The starting design was a nanobody (VHH) directed at a carrier domain-containing protein from Eubacteriales, and modelling gave it no reliable position on that target. All structures and effects on binding described here were computed, not measured. Residues are numbered sequentially along each chain, rather than by an antibody scheme.

Target sequence: MEERIKNVILSVNDTIDLDDPDLNIAEDLDSMDIIALIAELEDEFDIEITMEEKNEENFENVDTLAQMIERLA

Starting nanobody: QVQLVESGGGLVQAGGSLRLSCAASGIISSLDIMGWYRQAPGKERELVAGIILIVGSTYYADSVKGRFTISRDNAKNTVYLQMNSLKPEDTAVYYCAAGERVLGPWDYWGQGTQVTVSS

A model of the two together, with the target as the first chain:
């Protein structure tokens, strides 16, 4: 799951350093990138990301995204 | 700076309908999201519906899916909540909210409008 999430992030914005310990996806991507990321994650994992899940906590890093996706799958 | 003004609340019988309006003014071009929260007495404020303004994507709480519809009128900078098939448990103060970022936080809030659904 983690590798699939990383590939989706890079498909949206290939300048993101996924190995940065200070990575914060919610802060590092702009609004259009976030909108695209949501759509691509929904398509990749066949899920609906509900409005309650669209927050800075869930979109902080790859691990928090994985936890969100597992709840929604 | 954004100001939000709700209207359309009131008393309605169960099974009835109401439409809430939220007029936005000020620097509204900075907004990415708008939506509705509600709070019943003694309960936490809960998200009801939202819209991502640039793409028009809409989202709903499970408790209102199929009954409530959020929409917008870009010409008037107004967001609506159409509430159908109302139930007594829908009774709450309904708040319009808006944010400058897609993921939040919700930066701006209206003063709220009371919706009361009687049996």
């Amino acid at each position: 799951m983690e590798e699939r999430i990383k590939n989706v992030i890079l498909s949206v914005n290939d300048t993101i350093d996924l190995d940065d310990p200070d990575l914060n996806i919610a802060e590092d991507l702009d609004s259009m990138d976030i909108i695209a990321l949501i759509a691509e994650l929904e398509d990749e994992f066949d899920i609906e990301i509900t409005m309650e899940e669209k927050n800075e906590e869930n979109f902080e890093n790859v691990d928090t995204l994985a936890q969100m996706i597992e709840r929604l799958a | 700076q954004v100001q939000l003004v709700e209207s359309g609340g009131g008393l309605v019988q169960a099974g009835g309908s109401l439409r809430l309006s939220c007029a936005a003014s000020g620097i509204i071009s900075s907004l990415d999201i708008m939506g509705w929260y509600r709070q019943a007495p003694g309960k936490e404020r809960e998200l009801v519906a939202g819209i991502i303004l640039i793409v028009g994507s809409t989202y709903y709480a499970d408790s209102v899916k199929g009954r409530f519809t959020i929409s917008r009128d870009n010409a008037k900078n107004t967001v609506y909540l159409q509430m159908n098939s109302l139930k007594p448990e829908d009774t709450a103060v309904y708040y319009c909210a808006a944010g400058e970022r897609v993921l939040g936080p919700w930066d701006y809030w209206g003063q709220g409008t009371q919706v009361t659904v009687s049996s």

## G50N+L103P+G104D

The first variant altered the binder's G50 in CDR2 and L103 and G104 in CDR3, none of which had an assignable partner. The predicted consequence of G50N+L103P+G104D was weaker binding. The variant also lacked a dependable pose, so no contacts explained the decline.

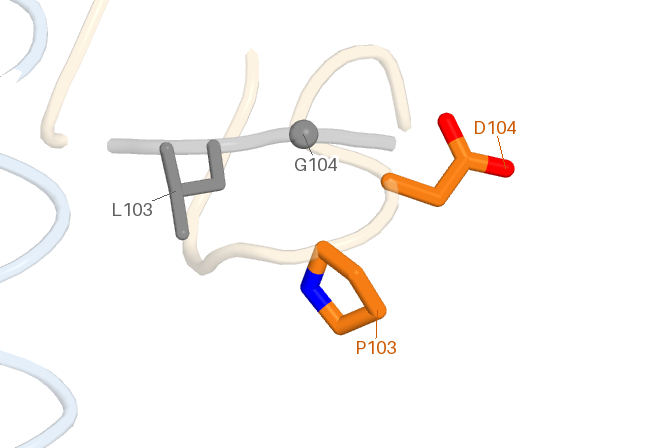
L103P and G104D, with the old binder laid onto the new pose and no target residue near enough to draw (in close-ups, old side chains are gray, new ones orange and target residues blue). Throughout, dashed lines are the polar contacts of just the one model drawn; the text follows the consensus of the predictions, so the two can differ.

## M34Y+G50I+R101V

Returning to the starting design, M34Y+G50I+R101V changed a residue in each CDR, again without known contacts. The combination was a downgrade to predicted binding. Its placement remained uncertain, and the three effects could not be separated.

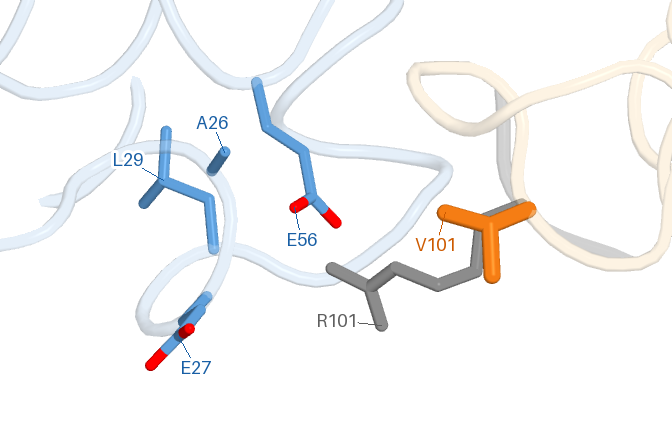
R101V with target residues A26, E27, L29 and E56.

## D32E

D32E lengthened an acidic CDR1 side chain, which had no established partner, by one methylene group. This mutation favored binding in the model, and the variant became the best design so far. A defined pose emerged, with the binder's E32 hydrogen bonded to S31 in a target helix. The extra reach probably let the carboxylate meet a partner that aspartate could not.

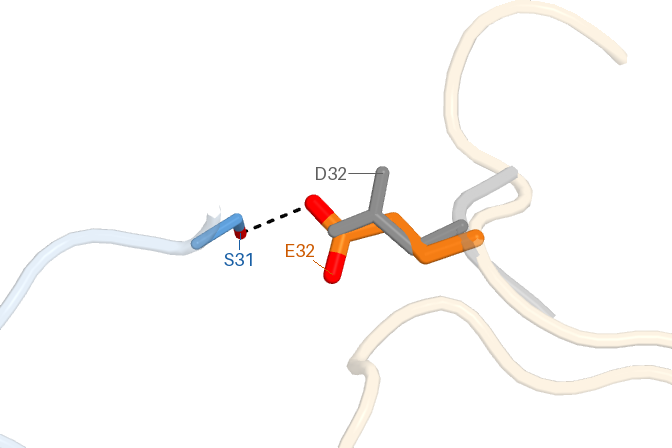
D32E with target residue S31.

## E32D+S57E+G99P

E32D+S57E+G99P shortened the side chain bonded to target S31 and replaced S57 in CDR2 and G99 in CDR3, neither of which touched the target consistently. Predicted binding worsened sharply, and the pose became unreliable again. Restoring aspartate may have been enough, although the added charge or the proline could have contributed.

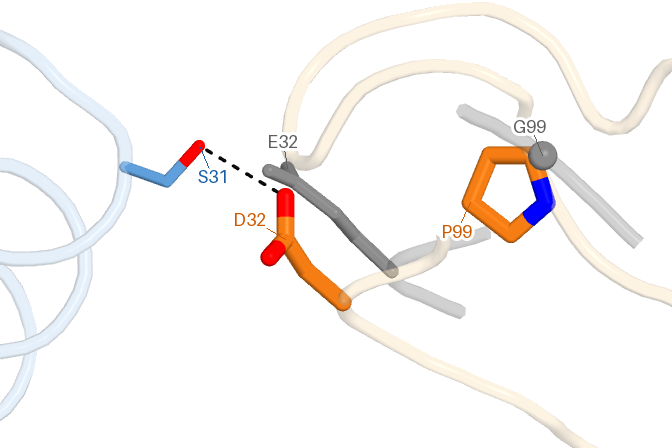
E32D and G99P with target residue S31.

## G50P

The binder's G50 only grazed target M51. Replacing it through G50P amounted to a major downgrade in computed binding and left no credible pose. Because glycine offered so little contact, the likelier cause was that this site tolerated neither added bulk nor a constrained backbone well.

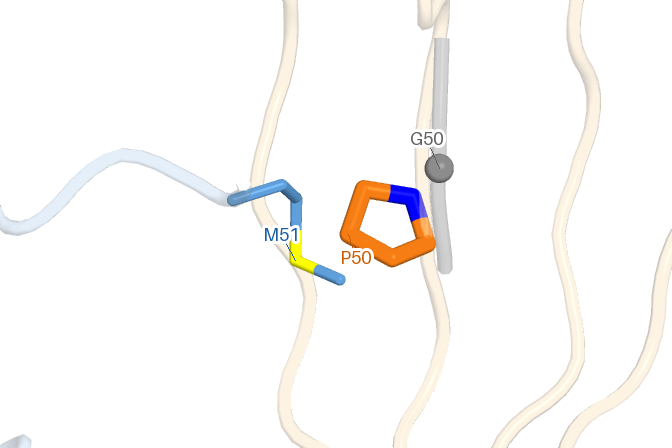
G50P with target residue M51.

## G50M+R101I

G50M+R101I enlarged the same glycine and removed a CDR3 arginine that formed a salt bridge with target E56 and a hydrogen bond to the backbone of target A26. The pair strongly disfavored predicted binding, and the binder could no longer be placed with confidence. Isoleucine can make neither polar interaction, but crowding at position 50 was also plausible.

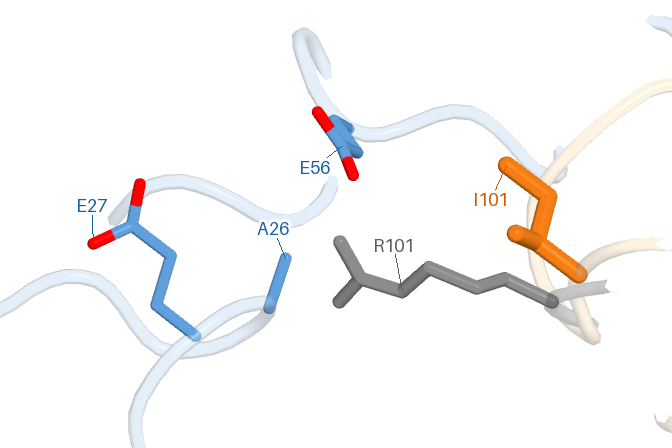
R101I with target residues A26, E27 and E56.

## L103F

L103F introduced an aromatic ring in CDR3, where leucine nestled among target A26, I34, K54, N55 and F59. The modelled consequence was much weaker binding, with no settled pose. Since both side chains are hydrophobic, shape was the probable problem: a rigid ring may not fit the space that suited leucine.

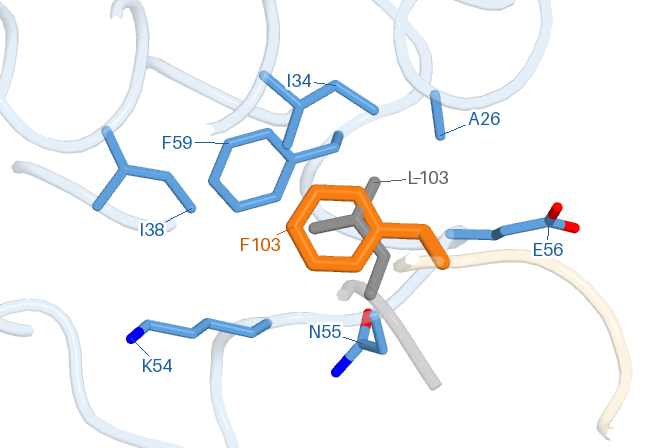
L103F with target residues including A26, I34, K54, N55 and F59.

## G50N+Y59V

G50N+Y59V changed the CDR2 glycine beside target M51, together with a tyrosine that lay against target T50 and M51 and hydrogen bonded to target E52. This was a severe downgrade to predicted binding, and the docking became uncertain. Valine lacks the tyrosine's broad face and hydroxyl, though asparagine at position 50 may have shared responsibility.

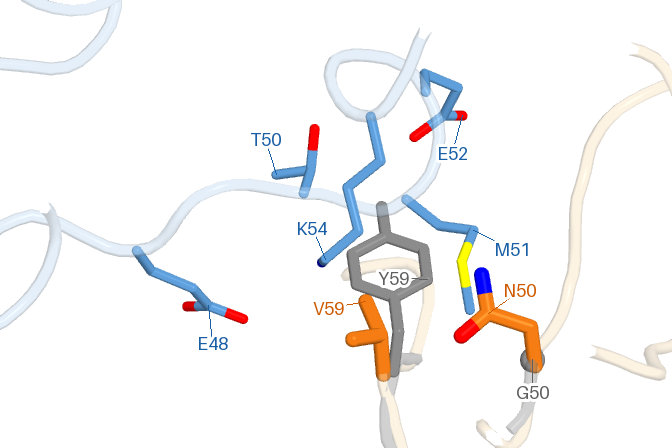
Y59V and G50N, with the variant laid onto the earlier design's pose, near target T50, M51, E52 and K54.

## I52T

In CDR2, the binder's I52 rested against target I35 and K54. I52T strongly disfavored binding in the model, which no longer gave a trustworthy pose. Threonine was probably too short to preserve that packing, and it supplied no charge to engage the lysine instead.

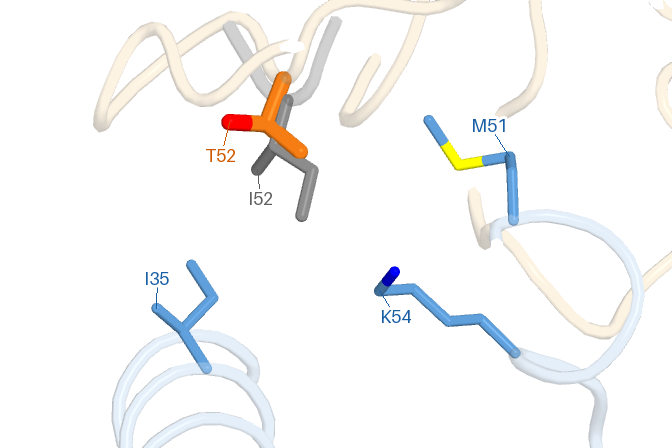
I52T, with the variant laid onto the earlier design's pose, near target I35, M51 and K54.

## R101Y+V102S

R101Y+V102S replaced the CDR3 arginine that engaged target A26 and E56, and the neighboring valine that contacted target I34 and I35. Computed binding fell steeply, and no secure pose remained. Losing the positive charge, putting a small polar residue against hydrophobic side chains, or both could account for this.

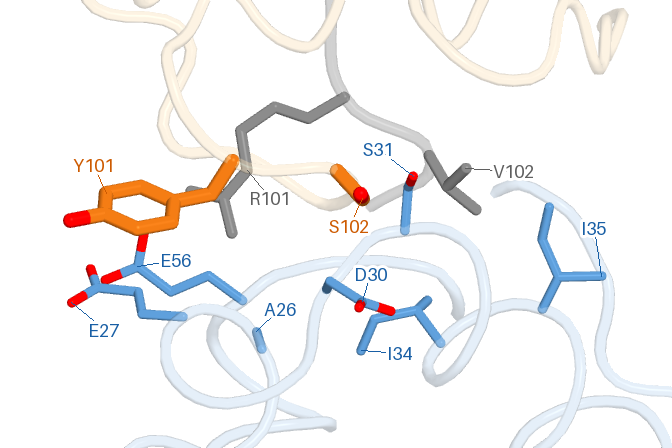
V102S and R101Y with target residues including A26, I34, I35 and E56.

## I28T+G99K

Neither I28 in CDR1 nor G99 in CDR3 had a consistent target partner. I28T+G99K was an upgrade to predicted binding, and both mutations joined D32E in the best design so far.

The binder's T28 remained out of steady contact, while K99 just brushed target M51 and K54. Elsewhere, the binder's I33 came to rest on M51, and R101 lost its hydrogen bond to target A26. The gain may have reflected a resettling of the loops, but the contacts did not assign it to either mutation.

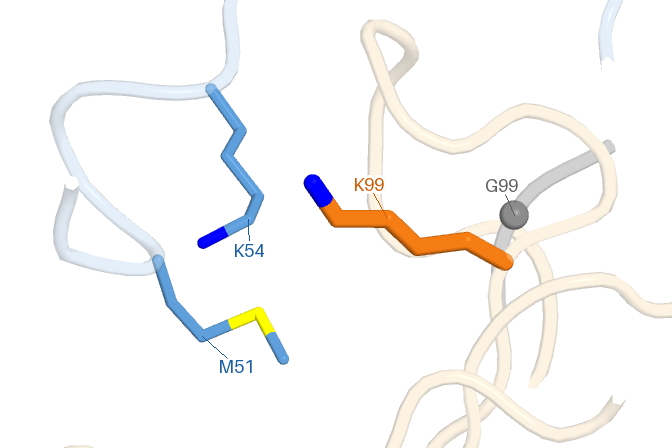
G99K with target residues M51 and K54.

## I33V

I33V trimmed the CDR1 side chain that now leaned on target M51. Its influence on predicted binding was roughly neutral, and it was not adopted at this point. Valine kept the contact, and the binder's W106 also met M51, suggesting that the smaller hydrophobic residue was sufficient.

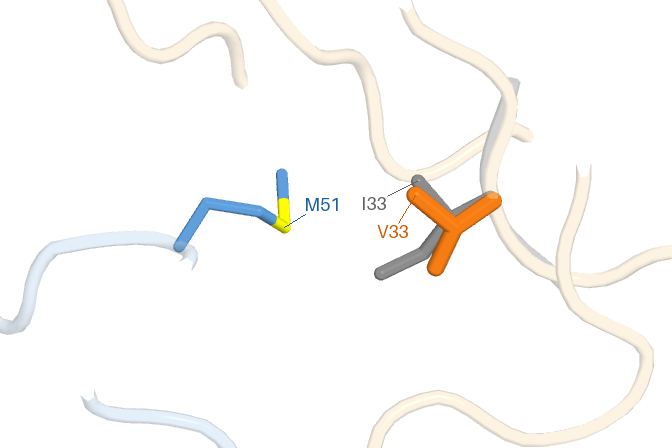
I33V with target residue M51.

## I33V+I52E+V55I

I33V+I52E+V55I combined that trimming beside target M51 with changes to two CDR2 residues that both touched target I35. Predicted binding held about level, so the best design so far was unchanged.

The binder's new E52 formed a salt bridge with target K54, while V33 and I55 kept their predecessors' partners. The binder's I54 moved from target M32 to I35, W106 reached M51, and V102 lost I35. The ion pair may have offset lost packing, a compensation that threonine at position 52 could not offer.

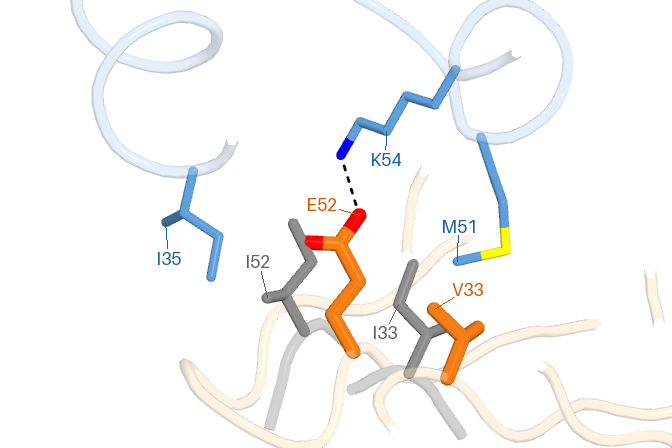
I52E and I33V with target residues I35, M51 and K54.

## Y59Q+K99N+V102H

Y59Q+K99N+V102H replaced the binder's tyrosine on target M51, the lysine grazing M51 and K54, and the valine against I34, I35 and K54. It was a large downgrade to modelled binding, leaving the pose unresolved. Polar replacements at positions 59 and 102 probably suited those largely hydrophobic surfaces poorly, although no mutation was isolated.

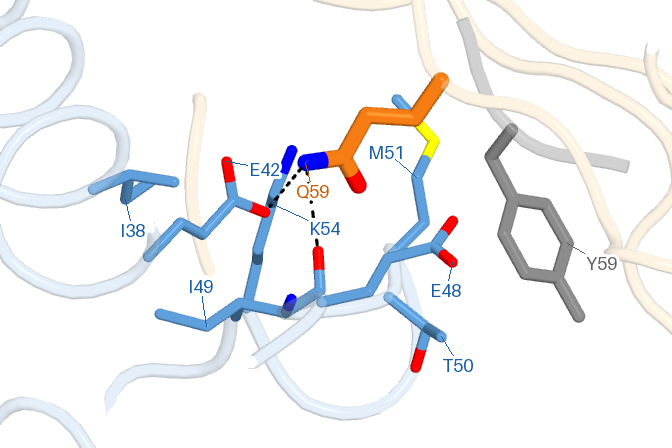
Y59Q with target residues including T50, M51 and K54.

## I33V+I52E+V102I

I33V+I52E+V102I altered the binder residues touching target M51 (I33), I35 (I52), and I34, I35 and K54 (V102). Together they favored predicted binding, and all three were carried into the best design so far.

The binder's V33 stayed on M51, E52 paired with K54, and I102 contacted only I35. Its I54 again shifted from target M32 to I35 and W106 gained M51, while K65 lost a salt bridge with target E48. Unlike the variant containing V55I, this one kept position 102 against I35. Isoleucine may therefore have preserved packing alongside the new ion pair, but V102I was never tested alone.

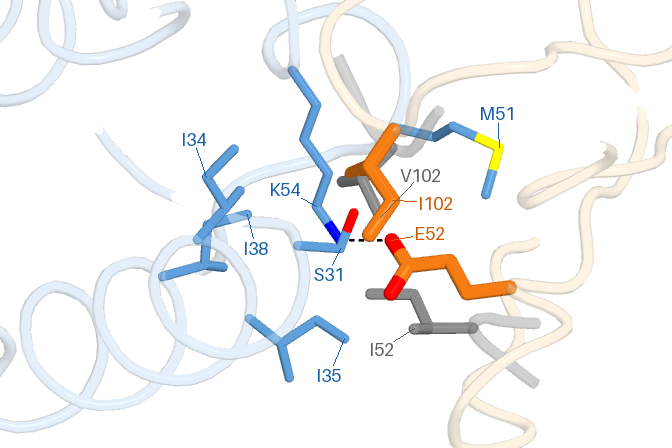
V102I and I52E with target residues including I34, I35 and K54.

## Y59V+L103M

Y59V+L103M changed the binder's tyrosine against target T50 and M51, and the leucine among A26, I34, K54, N55 and F59, whose backbone hydrogen bonded to that of target E56. The predicted consequence was far weaker binding.

The binder's M103 retained all of leucine's interactions and added target I38, and I102 gained K54. However, V59 kept only M51, framework L47 lost target M51 and E52, and K99 lost a hydrogen bond to the backbone of K54. This pattern pointed toward the missing tyrosine, without excluding a cost from methionine.

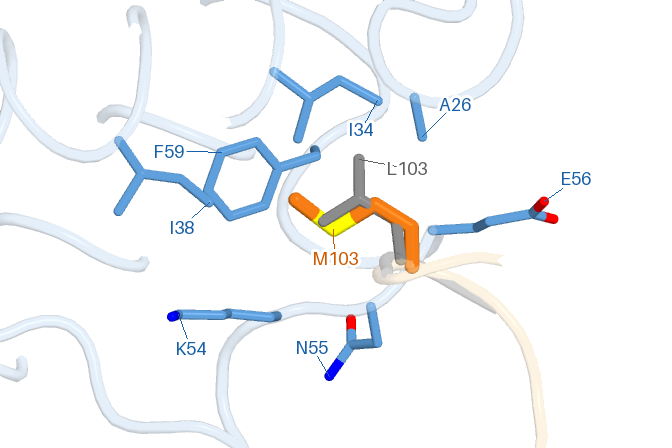
L103M with target residues including A26, I34, I38, K54 and F59.

## E32F+I102V

E32F+I102V replaced the binder's glutamate bonded to target S31 and restored valine where I102 touched target I35. The pair was a downgrade to computed binding.

The binder's F32 lay against target S31, M32 and I35, and V102 touched I34 and I35. Its E52 gained packing with target K54, as did Y59 with target E52, but L47 lost target M51 and E52, and V55 lost I35. The new packing apparently did not repay these losses and the missing hydrogen bond, though either mutation could have been responsible.

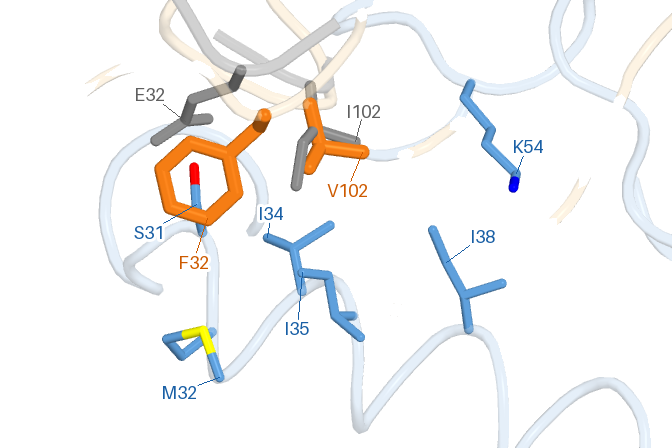
I102V and E32F with target residues including S31, M32, I34 and I35.

## E32S+E52D+K99R

E32S+E52D+K99R changed the binder residues that hydrogen bonded to target S31, paired with the charge of target K54, and bonded to that lysine's backbone, respectively. The combination heavily disfavored predicted binding.

The binder's S32 and D52 made no lasting contacts, and R99 only skimmed target M51 and K54. Its I102 gained target I34, while Y59 lost T50. Although charge was conserved at positions 52 and 99, all three polar interactions vanished, suggesting that side-chain length and geometry mattered.

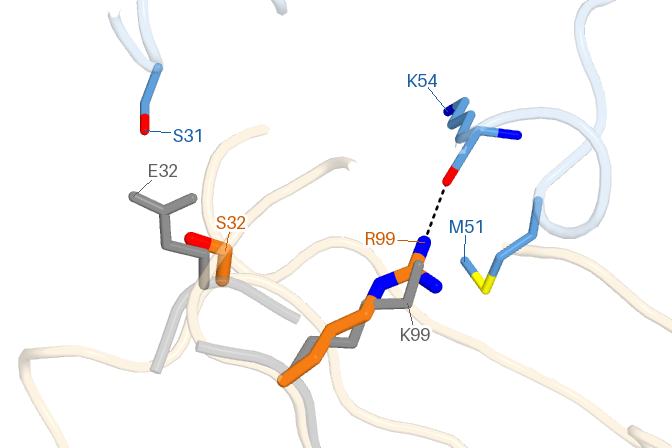
K99R and E32S with target residues S31, M51 and K54.

## The resulting design and the target's preferences

The best design overall carried I28T+D32E+I33V+I52E+G99K+V102I. Its predicted binding was far better than that of the starting nanobody, although the modelled interface was only moderately certain.

Final nanobody: QVQLVESGGGLVQAGGSLRLSCAASGITSSLEVMGWYRQAPGKERELVAGIELIVGSTYYADSVKGRFTISRDNAKNTVYLQMNSLKPEDTAVYYCAAKERILGPWDYWGQGTQVTVSS

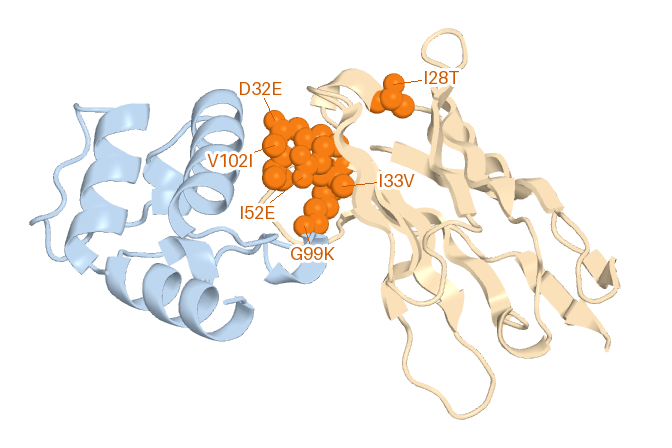
The whole final complex, with the target pale blue, the binder pale orange and side chains that differ from the start as orange spheres.

The predictions favored hydrophobic coverage of three neighboring target surfaces. The binder's L103 occupied the site bounded by A26, I34, K54, N55 and F59, with a backbone hydrogen bond to E56. The aliphatic binder residues I54, V55 and I102 covered target I35. The binder's V33, L47, Y59 and W106 gathered around target M51, with tyrosine also reaching T50.

Around this packing, the predictions favored long charged side chains: glutamate at binder position 32 for target S31, glutamate at 52 for the charge of K54, lysine at 99 for its backbone, and arginine at 101 for E56.

The clearest things to avoid, each predicted to be damaging alone, were proline at binder position 50, threonine at 52 and phenylalanine at 103. Evidence from combined mutations also argued for keeping G50, Y59 and R101, leaving both glutamates at full length, and keeping polar residues out of position 102.